# Designing a minibinder for ThiS

The target is the bacterial thiamine biosynthesis protein ThiS.

Target sequence: MHVIVNGTCHEFDTNTNLQQLLEWLKIAKGRIAIELNGEIVPKSQFYQQQLNSGDKIEIVQAIGGG

Starting binder sequence: SEAERAEARELYRRLLLLLQPLADPEGPRYAGHKARARRLFRAFKRASTLAEKRRRFRETERAARRYAELIERDERRRRRRQ

Modelled complex:
């Protein structure tokens, strides 16, 4: 399946959840916030949120110092 | 303009980060704050001018800071009682 992440198309296996997408992109650490298809997805729901082809995802990471 | 679009994107980034904890069903004080978080988020996205987006961001920032302060005070009290 394919999803749009921050305006860029990515391909993933079917049965990918939001947490797995973050781990694949190597952005699962730190303070992050996500919008999926126009709605905020809270962190506690990342493992439950299945992805579908054509999903539009915005991922924001906190600007953090080292 | 490009500068205005860049500011709007930055406001969006900050807004989404501010609203994340308010929308979380496992967060303390969740029930009243989820609806507020979704309302504030939608109002920001529907705003058609940068001035409107700035106003919505400031409203959201105040609400999010009040929420964070209350949660931190509650957490400090719980830790001290343990």
């Amino acid at each position: 399946m394919h999803v749009i992440v921050n305006g860029t198309c990515h391909e993933f296996d079917t049965n990918t959840n939001l947490q797995q997408l973050l781990e694949w992109l190597k952005i699962a650490k730190g303070r992050i916030a996500i919008e999926l298809n126009g709605e905020i997805v809270p962190k506690s729901q990342f493992y439950q949120q299945q992805l579908n082809s054509g999903d539009k995802i915005e991922i924001v990471q906190a600007i953090g110092g080292g | 303009s490009e500068a205005e679009r860049a500011e709007a994107r930055e406001l969006y980034r900050r807004l989404l980060l501010l609203l994340q904890p308010l929308a979380d069903p496992e967060g303390p004080r969740y029930a009243g704050h989820k609806a507020r978080a979704r309302r504030l988020f939608r109002a920001f996205k529907r705003a058609s001018t940068l001035a409107e987006k700035r106003r919505r961001f400031r409203e959201t920032e105040r609400a999010a800071r009040r929420y964070a302060e209350l949660i931190e005070r509650d957490e400090r009290r719980r830790r001290r009682r343990q």

Every structure and binding outcome described here is computed rather than measured.

Round 1. Q: Compared with the starting design, our first reference, does I71A in the binder's third helix improve predicted binding? A: No, predicted binding is about on a par, and the reference stays. Neither isoleucine nor alanine keeps steady contact with the target, which probably explains the tolerance. Some contacts disappear elsewhere, including the salt bridge from binder R38 to target E39, without evident cost.

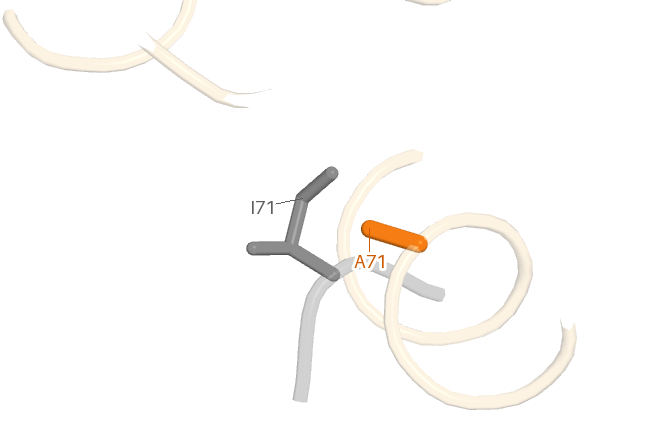
Close-up of I71A, with the old side chain gray and the new one orange; target residues, otherwise blue, are too distant to be drawn. Throughout, dashed lines are the polar contacts of just the one model drawn; the description keeps to bonds found in a majority of the models.

Round 2. Q: True or false: L17R, in the first helix, would boost the binder's predicted affinity? A: False; predicted affinity goes down, and leucine stays. Binder L17 rests against target R31, I32, A33, V60, Q61 and A62, and its backbone hydrogen bonds to R31. Arginine retains only the contact with V60. Its charged tip is probably a poor match for this largely nonpolar patch.

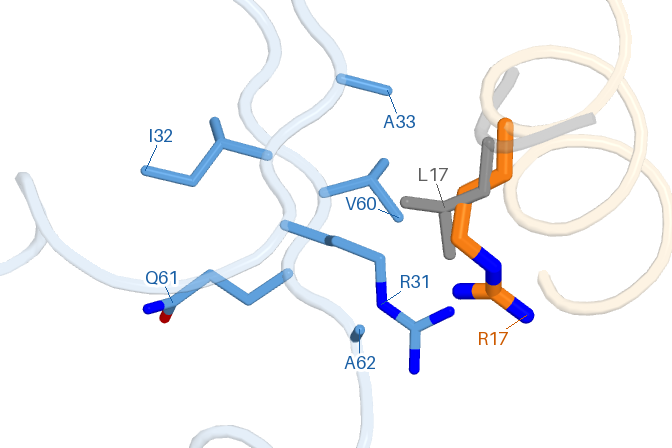
L17R beside target R31, I32, A33, V60, Q61 and A62.

Round 3. Q: Is Q20S, a turn farther along the first helix, expected to enhance or reduce affinity? A: It is expected to do neither, and is not kept. Glutamine lies against target A33 and P42 and hydrogen bonds to the backbone of target V41. The shorter serine only grazes that area, which suggests that glutamine's reach and hydrogen bond bring little net benefit.

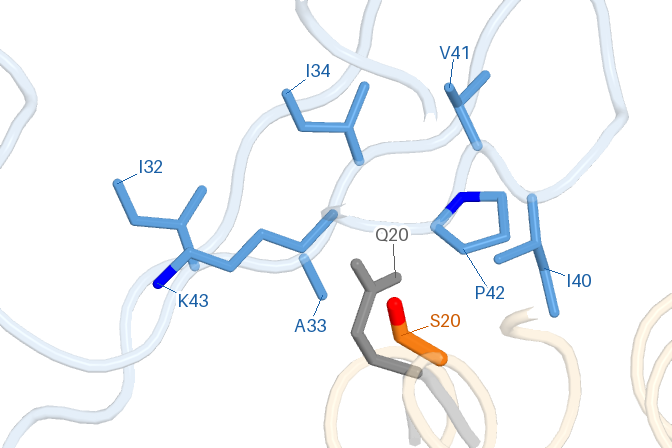
Q20S with nearby target residues, including A33, V41 and P42.

Round 4. Q: Does the version with E10N in the first helix have better modelled binding than the reference? A: No, modelled binding is much the same, so E10 remains. The glutamate only brushes target I63, and asparagine has no lasting contact, so the negative charge seems dispensable. Elsewhere, binder D24 gains a hydrogen bond to the backbone of target S44, while binder Y12 and P25 lose some packing.

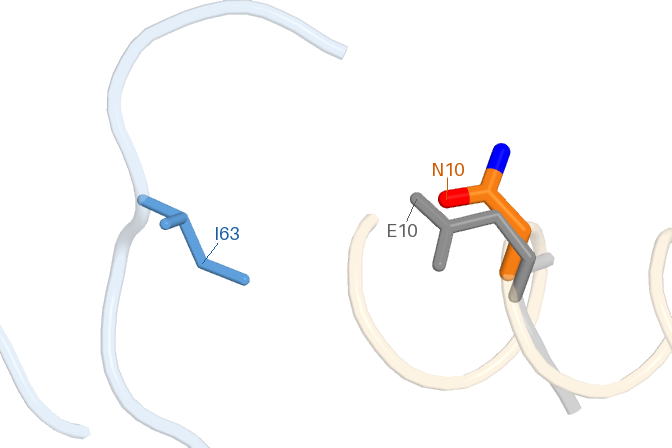
E10N shown with target I63.

Round 5. Q: True or false: K45Y, in the second helix, would raise computed affinity? A: False; computed affinity falls sharply, and lysine stays. Binder K45 forms a salt bridge with target E35, whereas the uncharged tyrosine hardly meets that glutamate. The bridge between binder R38 and target E39 also goes. This acidic part of the target appears to favor a positive partner.

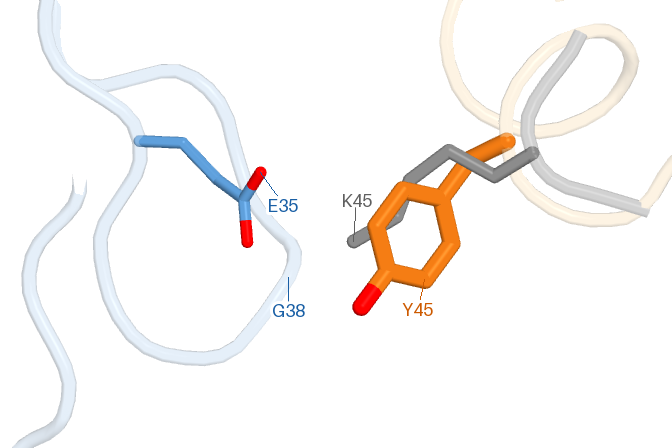
K45Y beside target E35 and G38.

Round 6. Q: Is L16F, in the first helix, expected to strengthen or weaken binding? A: It is expected to weaken it greatly, and is dropped. Binder L16 sits at the center of the interface, against target A33, I34, E35, I40 and V60. With phenylalanine, the binder cannot be placed reliably on the target, so there are no new contacts to inspect. The rigid ring may be too bulky for the space.

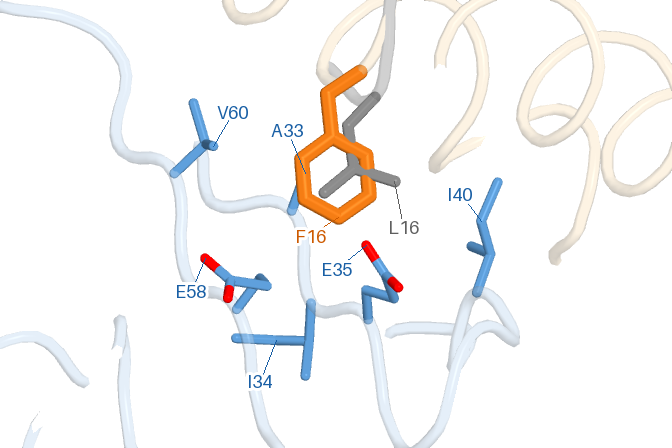
L16F among target A33, I34, E35, I40, E58 and V60.

Round 7. Q: Set against the reference, does F41L in the second helix improve predicted binding? A: No, the prediction is about level, and F41 is retained. Leucine lies against target E35 and I40 just as phenylalanine does, although binder L16 and L17 give up some packing. The position seems to need no aromatic ring, provided it still offers a nonpolar surface.

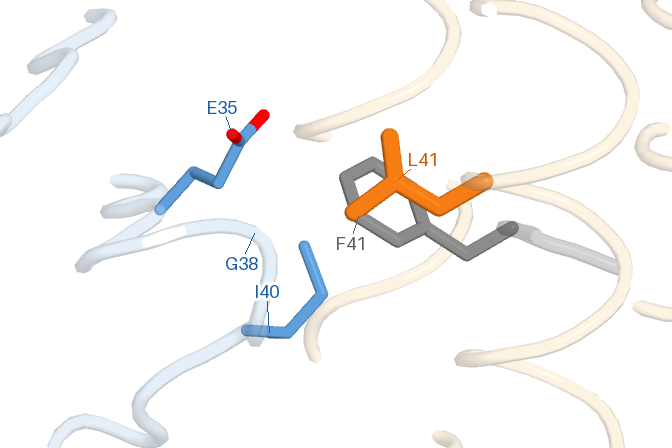
F41L with target E35, G38 and I40.

Round 8. Q: True or false: L22M, in the first helix, would increase predicted affinity? A: True, predicted affinity goes up, and the L22M design becomes the reference. Neither leucine nor methionine touches the target steadily. Elsewhere, binder D24 gains a hydrogen bond to the backbone of target S44, and binder L16 loses contact with target E35. That same hydrogen bond appears with E10N without a net benefit, so the contacts do not clearly explain the gain.

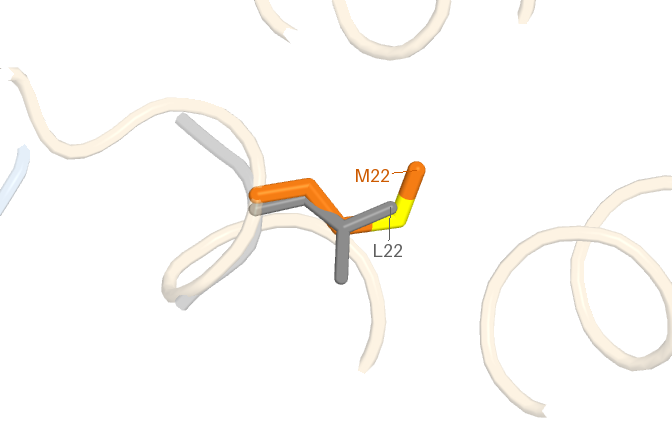
L22M, with no target residue near enough to be drawn.

Round 9. Q: Is L17Y, in the first helix of the new reference, expected to enhance or reduce affinity? A: It is expected to reduce it severely, so leucine stays. In this reference, binder L17 contacts target I32, A33, V60 and A62. Tyrosine keeps most of that packing and hydrogen bonds to the target backbone at R31, V60 and A62. The contacts alone do not account for the loss, though burying a polar hydroxyl may cost more than those bonds repay.

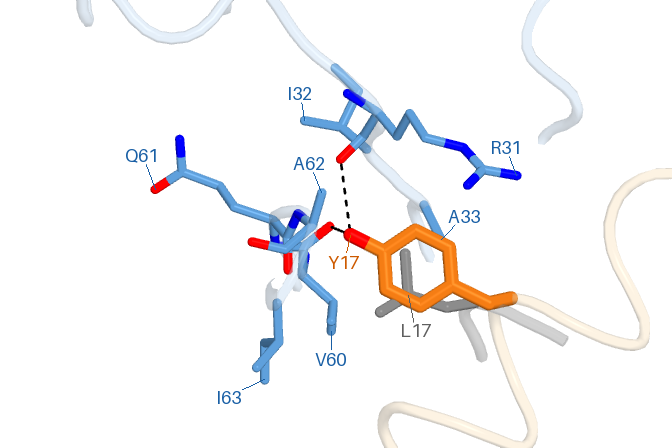
L17Y with target R31 to A33 and V60 to I63.

Round 10. Q: Does D24W, at the end of the first helix, improve computed binding over the reference? A: No, computed binding declines, and the change is discarded. Aspartate sits against target P42 and S44 and hydrogen bonds to the side chain and backbone of S44. Tryptophan keeps only the P42 contact, and the salt bridge from binder R42 to target E39 is lost too. A new hydrogen bond from binder R9 to target N6 apparently fails to offset these losses.

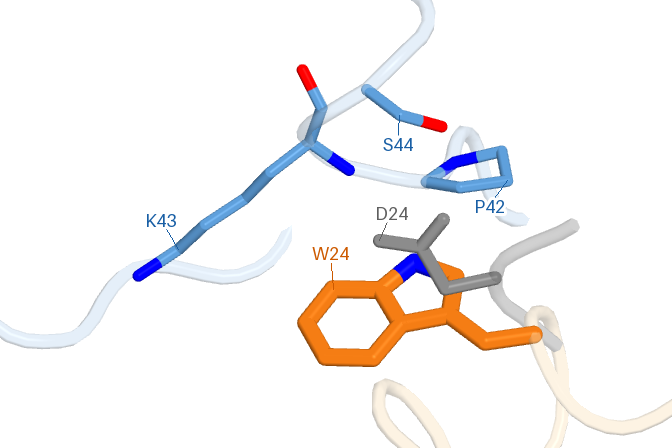
D24W beside target P42, K43 and S44.

Round 11. Q: True or false: L17K, in the first helix, would boost modelled affinity? A: False; modelled affinity drops steeply, and the reference stands. Like arginine, lysine contacts only target V60, giving up leucine's packing against target I32, A33 and A62 and the backbone hydrogen bond to target R31. A long carbon chain seems an inadequate substitute here when it ends in a positive charge.

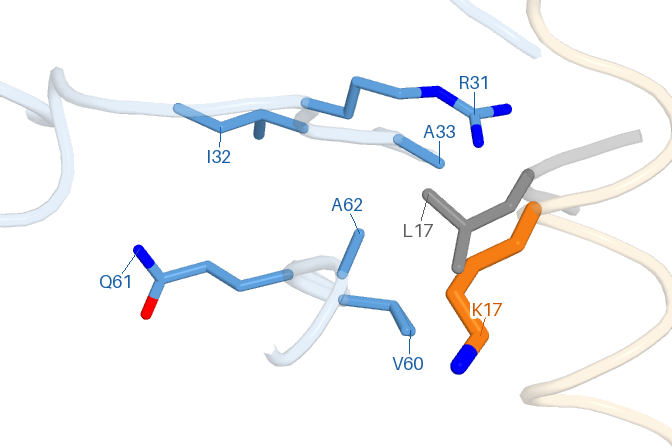
L17K among target R31, I32, A33, V60, Q61 and A62.

Round 12. Q: Is L17F, at the same position, expected to raise or lower affinity? A: It is expected to do neither, and L17 is retained. Phenylalanine covers leucine's patch and also rests against target R31 and Q61, though the hydrogen bond to R31 is absent. Since it differs from tyrosine only by the hydroxyl, the likely lesson is that this site accepts a ring but penalizes a polar tip.

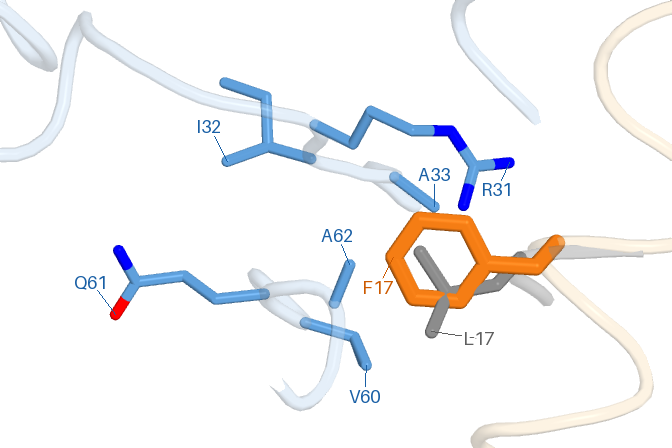
L17F shown with target R31 to A33 and V60 to A62.

Round 13. Q: Compared with the reference, is the version with K45R in the second helix predicted to bind better? A: No, predicted binding is comparable, and lysine remains. Arginine preserves the salt bridge to target E35 and adds packing against it, while binder L19 and F41 lose contact with target I40. Read alongside K45Y, this suggests that the positive charge matters more than which residue supplies it.

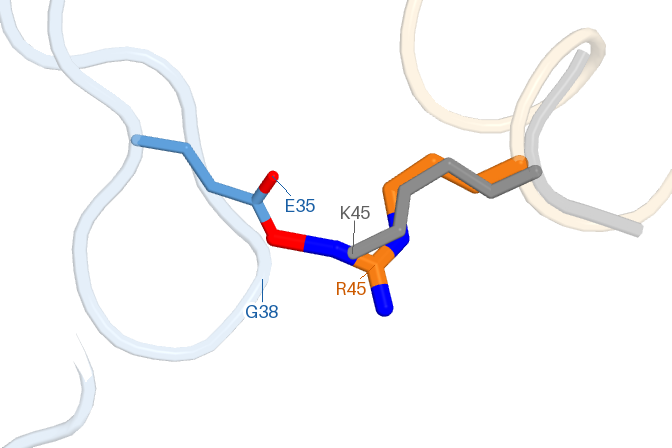
K45R with target E35 and G38.

Round 14. Q: True or false: L16F would raise predicted affinity now that the first helix also carries L22M? A: False; predicted affinity again plunges, and leucine stays. Binder L16 nestles against target A33, I34, I40 and V60, while the phenylalanine version yields no trustworthy bound arrangement. The same result in both backgrounds supports the idea that space here is tight.

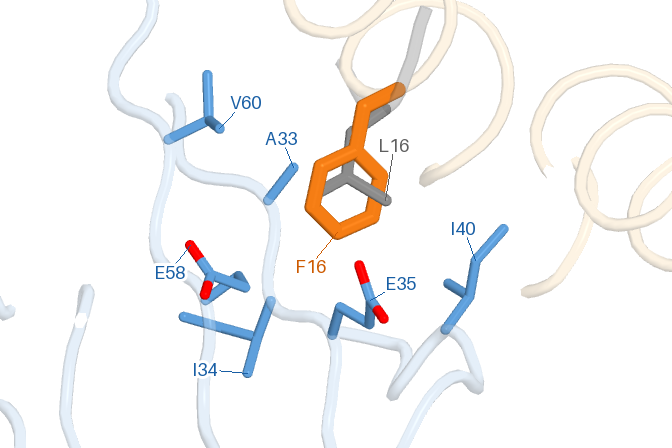
L16F beside target A33, I34, E35, I40, E58 and V60.

Round 15. Q: Is S48G, in the loop after the second helix, expected to enhance or reduce affinity? A: Neither effect is expected, so serine stays. Neither residue has a steady target contact, and the rest of the interface is unchanged. Glycine usually makes a loop more flexible, but any such effect seems unimportant here.

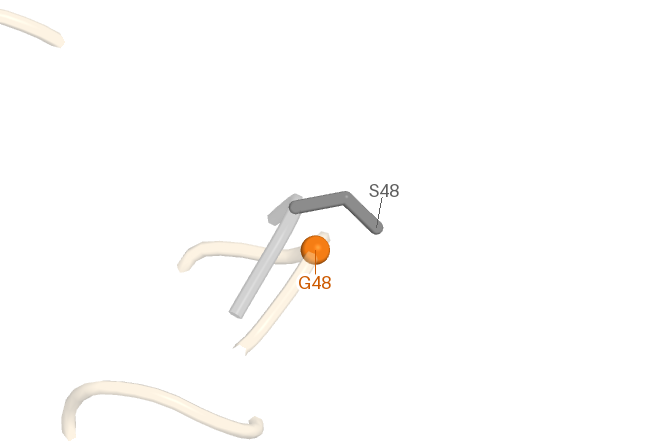
S48G, with no target residue close enough to be shown.

Round 16. Q: Does Q20A, in the first helix, improve predicted binding relative to the reference? A: Yes, predicted binding improves, and the change is kept. In the L22M reference, glutamine contacts only target A33, and alanine preserves that contact. A methyl group may suit this nonpolar neighbor better than a flexible amide, and alanine also favors helices. Serine, which is small but polar and less helix-friendly, brings no gain in the starting design, so size alone is probably not the reason.

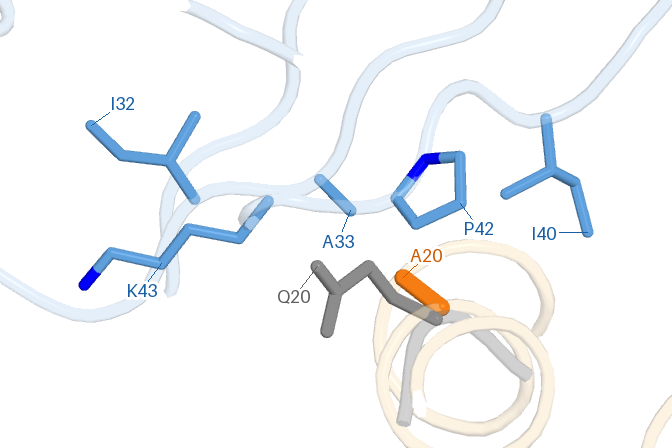
Q20A among target I32, A33, I40, P42 and K43.

The best design overall is L22M+Q20A, which is predicted to bind far better than the starting design and has a confidently modelled interface.

Final binder sequence: SEAERAEARELYRRLLLLLAPMADPEGPRYAGHKARARRLFRAFKRASTLAEKRRRFRETERAARRYAELIERDERRRRRRQ

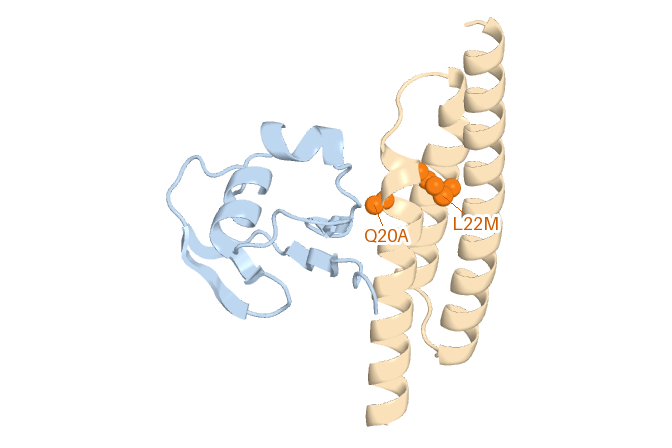
The whole final complex, with the target pale blue, the binder pale orange and the side chains changed by L22M+Q20A as orange spheres.

For this target, the predictions favor a nonpolar center on the binder's first helix, facing target A33, I40 and V60. Binder position 16 favors leucine over the bulkier phenylalanine. Position 17 takes leucine or phenylalanine, and position 20 does best with alanine among the residues tried. Binder L19 and F41 add packing against target I40, with leucine serving about equally at 41. Methionine is favored at binder position 22, for reasons the contacts leave unclear.

Around that center, the predictions favor matching polar groups: lysine or arginine at binder position 45 for target E35, and aspartate at 24 for target S44. The final model also has a salt bridge from binder R42 to target E39, and hydrogen bonds from binder Y12 to target E35 and from binder R13 and R38 to the target backbone, though no round tests those positions. The choices to avoid, by these predictions, are phenylalanine at 16, a positive charge or tyrosine at 17, tryptophan at 24 and tyrosine in place of the charge at 45.